User: The target is the MJ1316 RNA cyclic group end recognition domain-containing protein from Desulfurococcaceae.

Target sequence: MGRKRGELENWLRRIVFGGFKNNYVIYIRYRTESDEILKPVPGELIIDLRTGYIYTHNEIIPLHRVEEIRDKNNRVLYKRVKNKG

Starting nanobody, numbered sequentially along the chain: EVQLVESGGGLVQPGGSLRLSCAASGRTSRVILMGWYRQAPGKGRELVAGISAFSGRTGYADSVKGRFTISRDNAKNTLYLQMNSLRPEDTAVYYCAFSVALNEDDPTVFKKYWGQGTLVTVSS

Here is the predicted structure of the unmutated complex.
Amino acid sequence: MGRKRGELENWLRRIVFGGFKNNYVIYIRYRTESDEILKPVPGELIIDLRTGYIYTHNEIIPLHRVEEIRDKNNRVLYKRVKNKG
Amino acid sequence: EVQLVESGGGLVQPGGSLRLSCAASGRTSRVILMGWYRQAPGKGRELVAGISAFSGRTGYADSVKGRFTISRDNAKNTLYLQMNSLRPEDTAVYYCAFSVALNEDDPTVFKKYWGQGTLVTVSS
Repeated sequence: MGRKRGELENWLRRIVFGGFKNNYVIYIRYRTESDEILKPVPGELIIDLRTGYIYTHNEIIPLHRVEEIRDKNNRVLYKRVKNKG
Repeated sequence: EVQLVESGGGLVQPGGSLRLSCAASGRTSRVILMGWYRQAPGKGRELVAGISAFSGRTGYADSVKGRFTISRDNAKNTLYLQMNSLRPEDTAVYYCAFSVALNEDDPTVFKKYWGQGTLVTVSS
């Protein structure tokens, strides 16, 4: 029995491989000088999705930093469930 | 070490086309991402297009989508940018960049190598 694909990975595969990049924004944990915020990463910036990582033009993001996926109307479609691991 | 040399820039009229080339040499076996960036006078460097070394999937800035095409020739270690329907706002120095993994186990540990740039001027 191989590794189970969770809800996040299924969403990301749909976005990246299904041709829906322009419809979604991924929100990641990001640290500033004073706090931790959600940084938007528009789906358009994603070049590739490879085991455990999202590849954009200027950064490579581990999946555990993804907190939310929203549509272009700011509707939350996925939110990371804490303490489920 | 990776060395990158851009070519193909020049002066072109609005609506024209140019093809940029980026010849790569050195240790290219761990390249993970390749891309084209541009910098207009007085502005920051911005992404134009990128391509995954693993899958060949591409991504484009909205301002160039449908007009520019990124591609590669692995046999020649060369990255290309075909620029069609050029506009005065595309005027910039264009740079290629290769992201090279420094660590086999963690792709977030990488170094980006840059060429020296090639000037594209779109003017009547």

Reply: All structures and binding effects discussed here are computed predictions, and none is a laboratory measurement.

User: What does the first trial, S55W in the nanobody's CDR2, do?

Reply: It is predicted to weaken binding greatly. Ser55 makes a hydrogen bond to the target's Asp48, and with tryptophan there the complex cannot be modelled reliably. A large ring probably fits poorly where a small hydroxyl meets a carboxylate. The starting design stays.

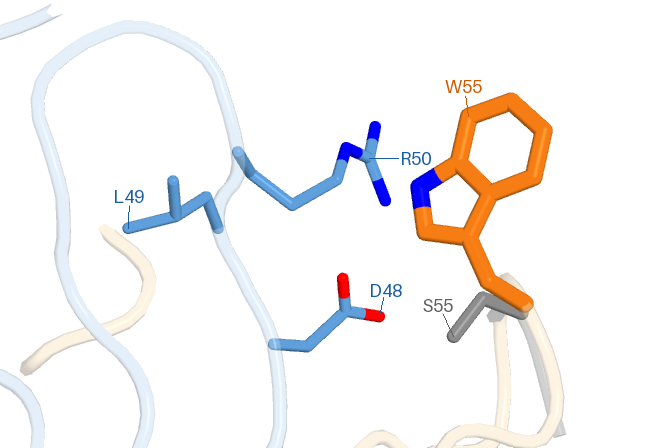
Close-up of S55W near the target's Asp48, Leu49 and Arg50, with the old side chain gray, the new one orange and target residues blue. Throughout, dashed lines are the polar contacts of just the one model drawn; a bond that most other predictions lack is treated as absent in the text.

User: What about G59A, also in CDR2?

Reply: Predicted affinity rises. Gly59 has no consistent partner, whereas alanine's methyl group rests against the target's Ile47, a plausible hydrophobic gain. The binder's framework Tyr37 also settles against the target's His57. This becomes the best design so far.

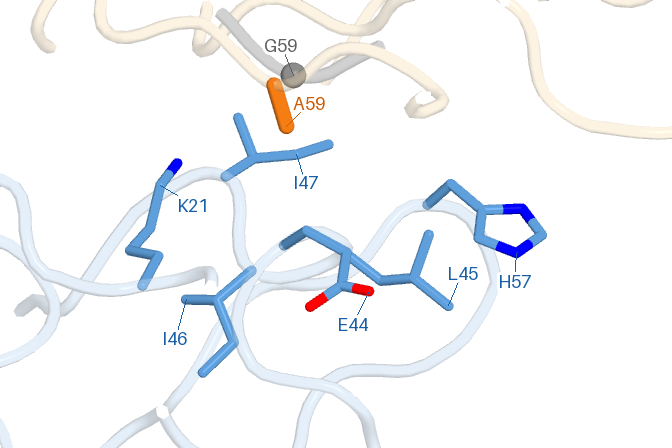
G59A, with target residues including Leu45, Ile46 and Ile47.

User: How does P107L in CDR3 fare?

Reply: It is expected to hurt badly and is dropped. Pro107 nestles among the target's Tyr53, Tyr55 and Ile60, while the leucine variant yields no trustworthy binding arrangement. Leucine is hydrophobic too, so proline's compact ring or its restraint on the loop may be what matters.

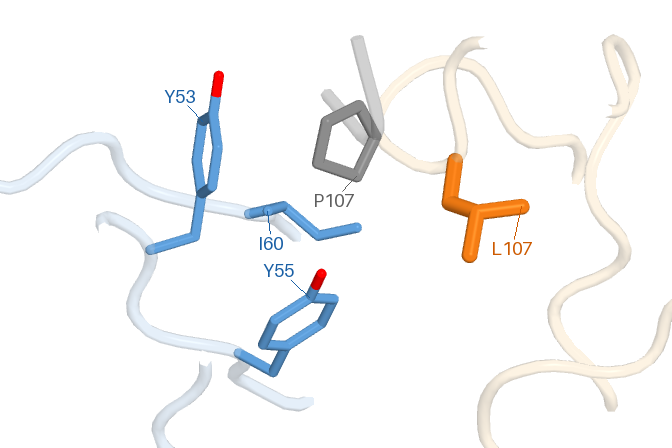
P107L beside the target's Tyr53, Tyr55 and Ile60.

User: And F54E in CDR2?

Reply: This mutation is predicted to diminish binding, so Phe54 stays. Its ring lies against the target's Arg50. Glutamate keeps that contact and adds a salt bridge, but the binder's Tyr37 loses its packing and hydrogen bond with the side chain of the target's His57. An exposed charge pair may not repay the loss of an aromatic face.

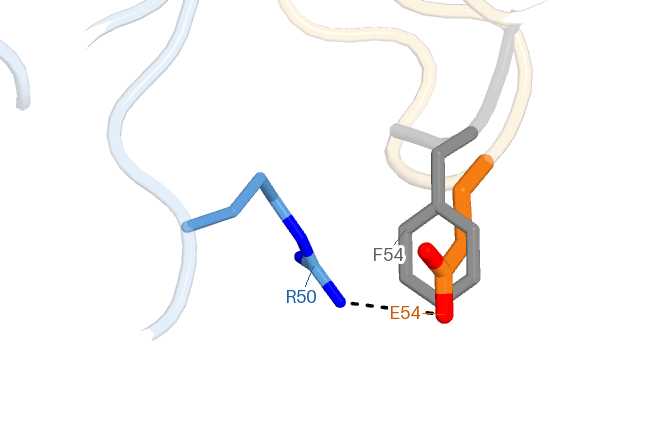
F54E next to the target's Arg50.

User: What happens with L33V+T58Y, in CDR1 and CDR2?

Reply: The pair is predicted to strengthen binding. Leu33 touches the target's Ile47 and Tyr55, and the shorter valine keeps only Tyr55. Tyr58 makes the same backbone hydrogen bond to the target's Lys21 as threonine. These contacts don't explain the gain, and neither mutation can be credited alone. Both join Ala59 in the best design so far.

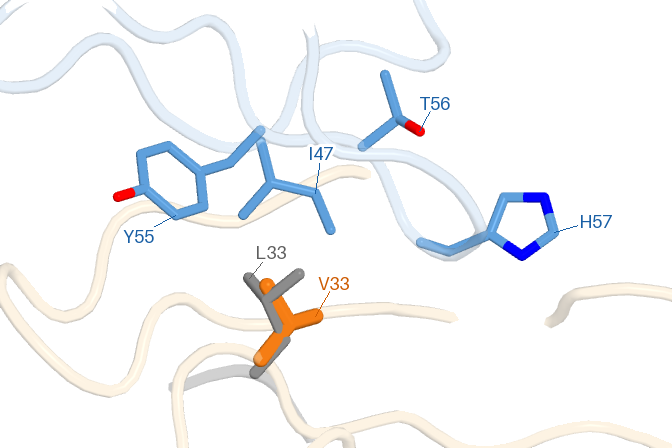
L33V, with the target's Ile47, Tyr55, Thr56 and His57.

User: What does S55E+R57Y do to CDR2?

Reply: Predicted affinity falls sharply, and the pair is set aside. Glu55 only grazes the target's Asp48, losing serine's hydrogen bond. Tyr57 still leans on the target's Phe17 and Asp48 but cannot form arginine's salt bridge. Removing a positive charge and adding a negative one beside an aspartate is a likely cause.

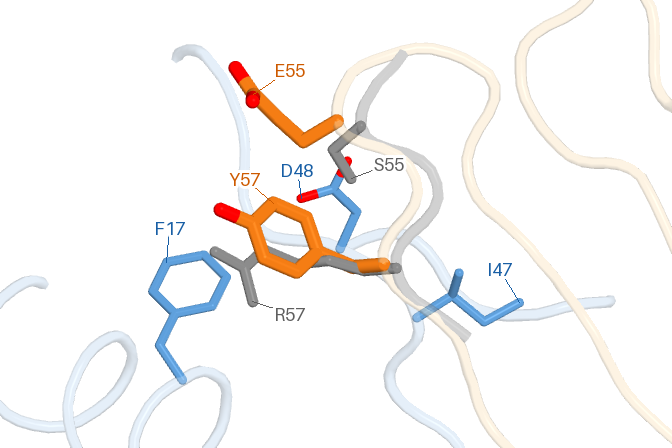
R57Y and S55E near the target's Phe17, Ile47 and Asp48.

User: How about G50V+Y58R, both in CDR2?

Reply: Together they are expected to hurt considerably, and neither is kept. Gly50 just brushes the target's Ile47, while valine presses against Ile47 and His57. Arg58 loses the backbone bond to the target's Lys21. The binder's Arg57 comes near that like-charged lysine and stops packing against the target's Asp48, and the binder's Val33 and Tyr37 also lose contacts. Crowding, repulsion or both could be responsible.

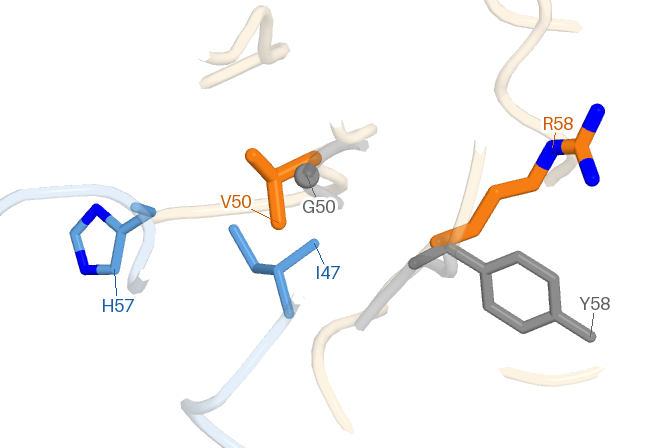
G50V and Y58R, with the target's Ile47 and His57.

User: And G50A with the CDR3 mutation F110Y, so G50A+F110Y?

Reply: Predicted affinity is essentially unchanged. Ala50 reaches the target's Ile47 and His57. Phe110 lies along the target's Asn58, Glu59 and Ile60, whereas tyrosine keeps Ile60 and hydrogen-bonds to the Asn58 backbone. The binder's Ala59 and Arg57 lose their packing against the target's Ile47 and Asp48, respectively, so gains and losses may cancel. The best design so far stands.

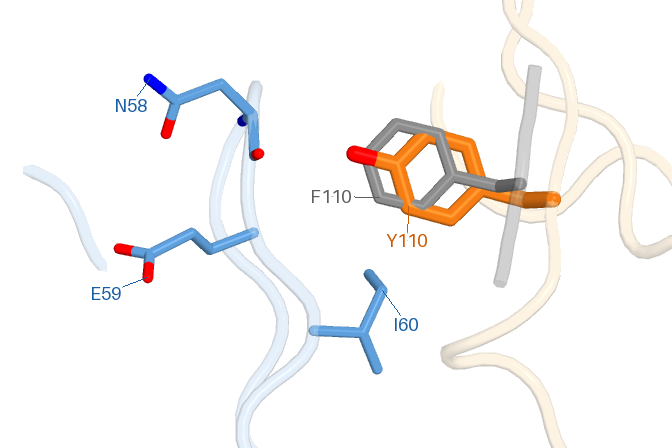
F110Y beside the target's Asn58, Glu59 and Ile60.

User: What comes of S55T+T108A, in CDR2 and CDR3?

Reply: It is predicted to weaken binding and is not adopted. Thr55 preserves the hydrogen bond to the target's Asp48 and adds some packing. Thr108 touches the target's Tyr53 and Ile60, but alanine reaches only Ile60, although the binder's Asp106 gains a hydrogen bond to Tyr53. Reduced cover of that tyrosine may be the cost, but the mutations aren't separated.

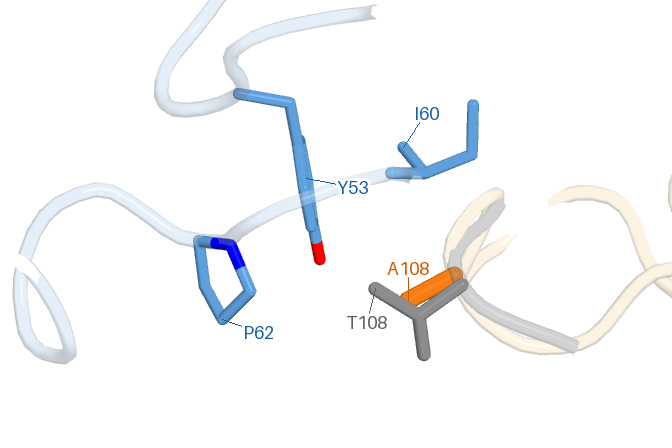
T108A, with the target's Tyr53, Ile60 and Pro62.

User: What about A59G+S99V, the latter in CDR3?

Reply: Predicted affinity falls steeply, so both are discarded. Gly59 gives up the target's Ile47 and only skims its Lys21. Serine and valine at binder position 99 both make marginal contact with the target's His57, and the binder's Arg57 loses packing against the target's Asp48. The missing methyl at 59 probably contributes, given its earlier predicted benefit.

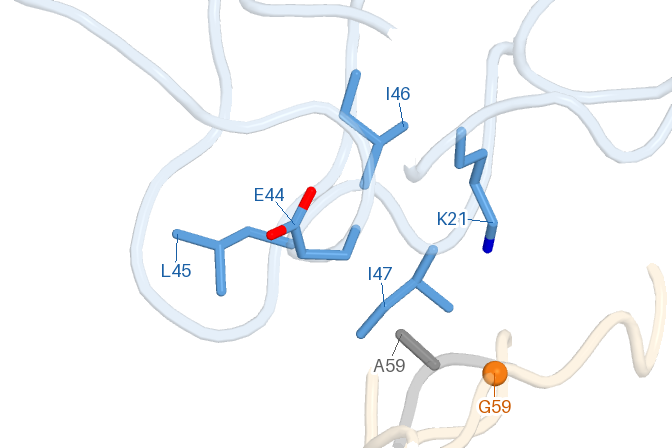
A59G among target residues including Lys21, Glu44 and Ile47.

User: How does V33L+A59G compare?

Reply: It is predicted to diminish binding greatly and is not kept. Leu33 adds the target's Ile47 to its Tyr55 contact, while Gly59 lets go of Ile47. The binder's Ile32 parts from the target's Ile60, and the binder's Tyr37 loses its bond to the target's His57 side chain. Touching Ile47 from position 33 apparently cannot stand in for Ala59.

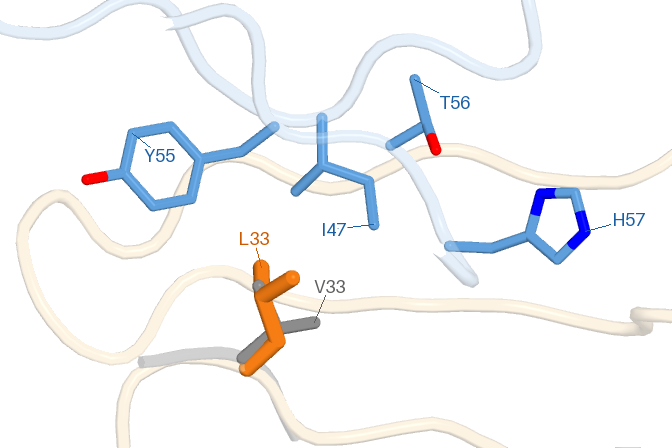
V33L near the target's Ile47, Tyr55, Thr56 and His57.

User: And Y58T+A59G?

Reply: This reversal is expected to hurt a great deal, so Tyr58 and Ala59 remain. Thr58 loses the backbone hydrogen bond to the target's Lys21, Gly59 loses the target's Ile47, and the binder's Tyr37 again loses its bond to the target's His57 side chain. Threonine makes the Lys21 bond in an earlier design, so that bond seems to depend on the surrounding residues.

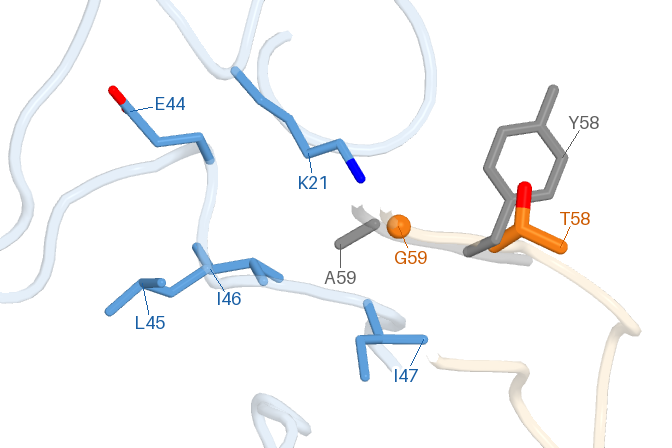
A59G and Y58T, with target residues including Lys21 and Ile47.

User: What does A59K do?

Reply: Predicted affinity falls, and alanine stays. Lysine leaves the target's Ile47 to lie against Leu45 and hydrogen-bond to the Glu44 backbone. The binder's Asp62 is no longer near that like-charged glutamate, but the binder's Tyr37 and Tyr58 lose hydrogen bonds to the target's His57 backbone and Lys21, respectively. The long side chain may shift the fit more than its new contacts can offset.

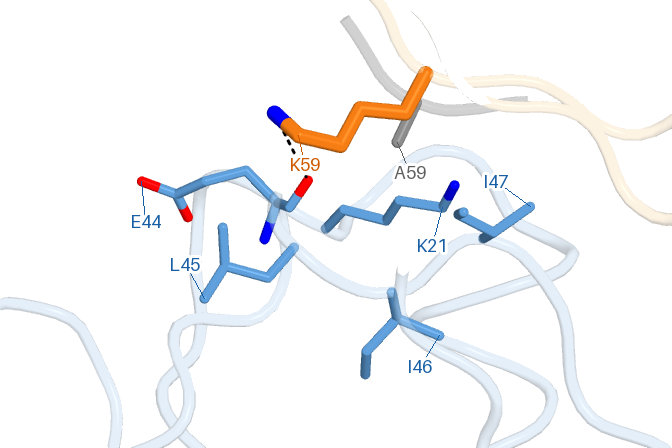
A59K near the target's Glu44, Leu45 and Ile47.

User: What is the outcome of V33L+S55H?

Reply: It is predicted to weaken binding severely and is dropped. Leu33 again touches both Ile47 and Tyr55 of the target, but His55 finds no lasting partner in place of the target's Asp48. The binder's Tyr37 also loses its hold on the target's His57 side chain. This fits a need for a small residue at binder position 55, though leucine may share the blame.

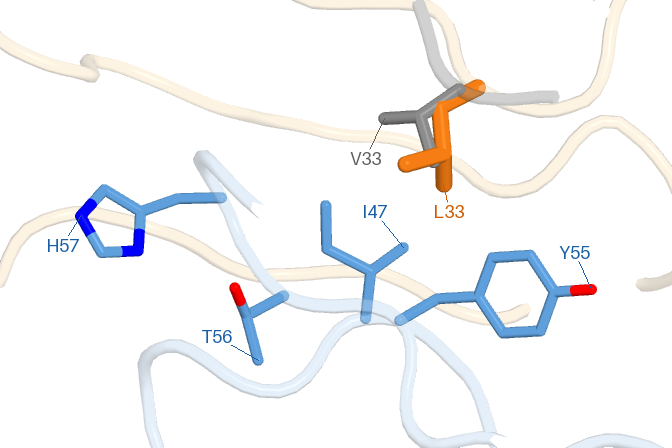
V33L, with the target's Ile47, Tyr55 and His57.

User: How about S52G+R57F in CDR2?

Reply: Predicted affinity falls a long way, so neither is carried forward. Ser52's hydrogen bond and Arg57's salt bridge to the target's Asp48 both disappear. Gly52 bonds backbone to backbone with the target's Ile47, and Phe57 moves to the target's Val16 and Ile47, which the binder's Ala59 no longer touches. The backbone of the binder's Phe54 picks up Asp48, apparently a poor substitute for the original side chains.

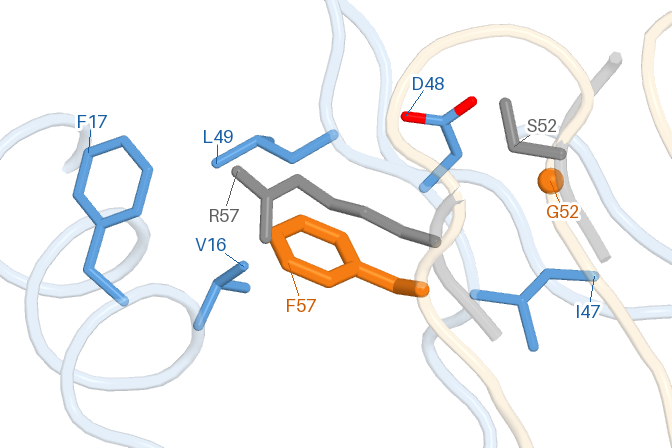
R57F and S52G near the target's Val16, Phe17, Ile47 and Asp48.

User: And S55F alone?

Reply: It is expected to hurt greatly, and Ser55 is retained. Phenylalanine cannot hydrogen-bond to the target's Asp48 and makes no stable contact instead. Together with the tryptophan trial, this suggests that aromatic bulk cannot replace the hydroxyl.

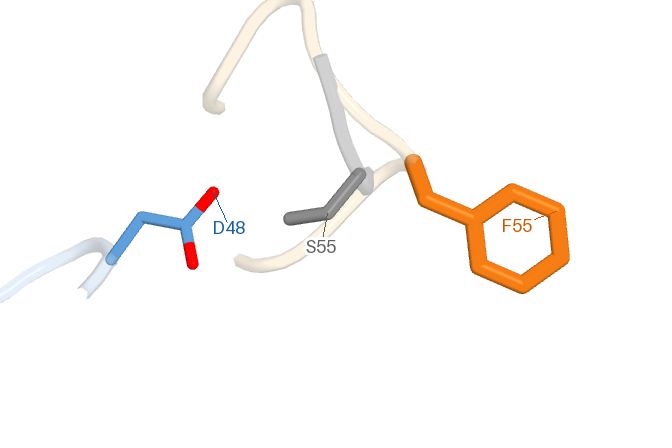
S55F beside the target's Asp48.

User: What happens with I32F+F54E, in CDR1 and CDR2?

Reply: The pair is predicted to diminish binding sharply and is set aside. Phe32 keeps isoleucine's contact with the target's Ile60 and adds Tyr55. Glu54 trades packing against the target's Arg50 and Tyr55 for a salt bridge to Arg50. The binder's Val33 loses the target's Tyr55, and its Pro107 loses both Tyr55 and Ile60. The new ring may displace them, adding to the cost predicted for F54E alone.

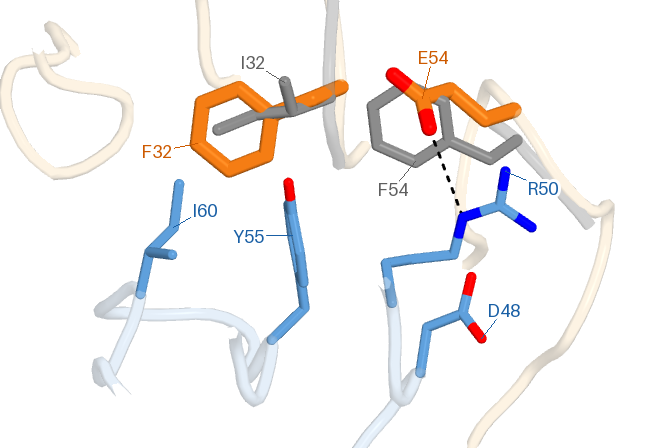
F54E and I32F, with the target's Asp48, Arg50, Tyr55 and Ile60.

User: What about G50F?

Reply: Predicted affinity falls, so glycine stays. The ring spreads over the target's Leu45, Ile47, Thr56 and His57, where glycine hardly touches anything. Yet the binder's Val33 and Arg57 lose packing against the target's Tyr55 and Asp48, respectively, and the binder's Tyr58 loses its bond to the target's Lys21. Filling this space appears to disturb neighboring contacts.

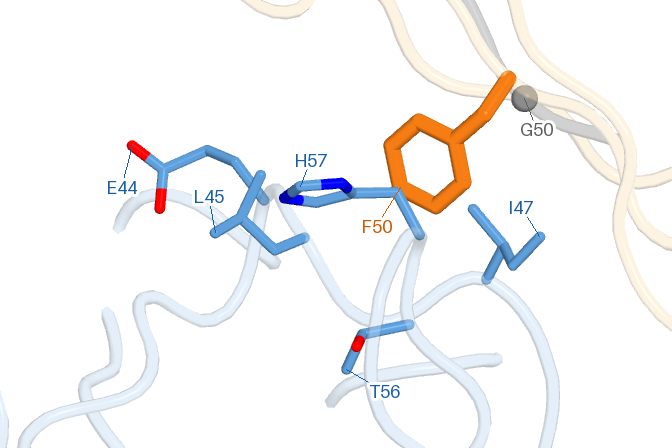
G50F among the target's Leu45, Ile47, Thr56 and His57.

User: And G50L+A59S?

Reply: It is predicted to weaken binding markedly and is not kept. Leu50 sits against the target's Ile47 and His57, while the polar Ser59 only brushes Ile47 and Glu44. The binder's Tyr37 loses its grip on the target's His57 side chain, and the binder's Arg57 stops packing against the target's Asp48. Extra bulk at 50 and lost hydrophobic contact at 59 may both contribute.

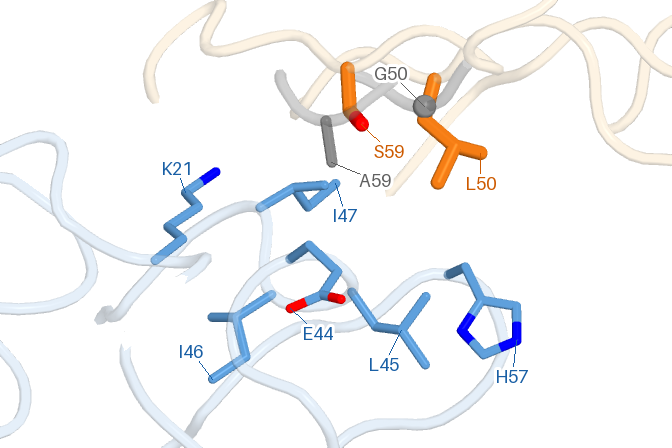
A59S and G50L, with target residues including Glu44, Ile47 and His57.

User: Which design is best overall?

Reply: It is the one carrying L33V+T58Y+G59A. Its predicted affinity is far above that of the starting nanobody, with moderate confidence in the modelled interface.

Final sequence: EVQLVESGGGLVQPGGSLRLSCAASGRTSRVIVMGWYRQAPGKGRELVAGISAFSGRYAYADSVKGRFTISRDNAKNTLYLQMNSLRPEDTAVYYCAFSVALNEDDPTVFKKYWGQGTLVTVSS

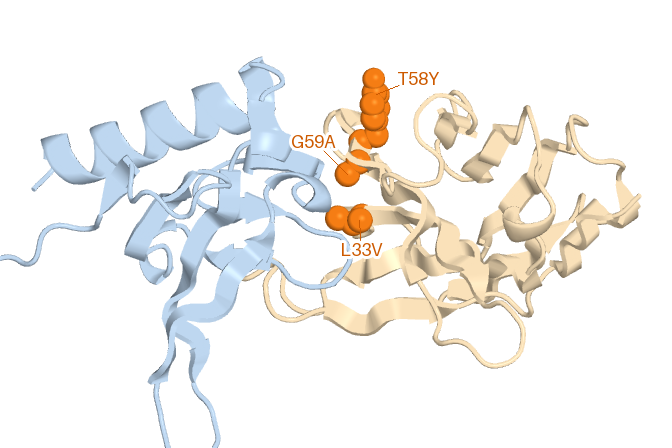
The whole final complex, with the target pale blue, the binder pale orange and side chains that differ from the start as orange spheres.

User: What does this target want from a binder?

Reply: The predictions favor small hydroxyls and a positive charge around the target's Asp48, supplied by the binder's Ser52, Ser55 and Arg57. At the target's Arg50, they prefer the binder's aromatic Phe54 to a glutamate. The target's Tyr53, Tyr55 and Ile60 form a hydrophobic patch, covered by the binder's Pro107 and Thr108 with help from Ile32, Val33 and Phe110.

The target's Ile47 suits a small nonpolar group, the binder's Ala59, while the target's His57 is held by the binder's Tyr37, Leu47 and Lys112. Val33 and Tyr58 in the binder are favored as a pair, with their separate roles unresolved.

On the binder, the predictions argue against large rings at 55, leucine at 107, glycine or lysine at 59, and anything bigger than alanine at 50. They also disfavor new contacts that come at the expense of existing ones, especially around the target's Asp48 and His57.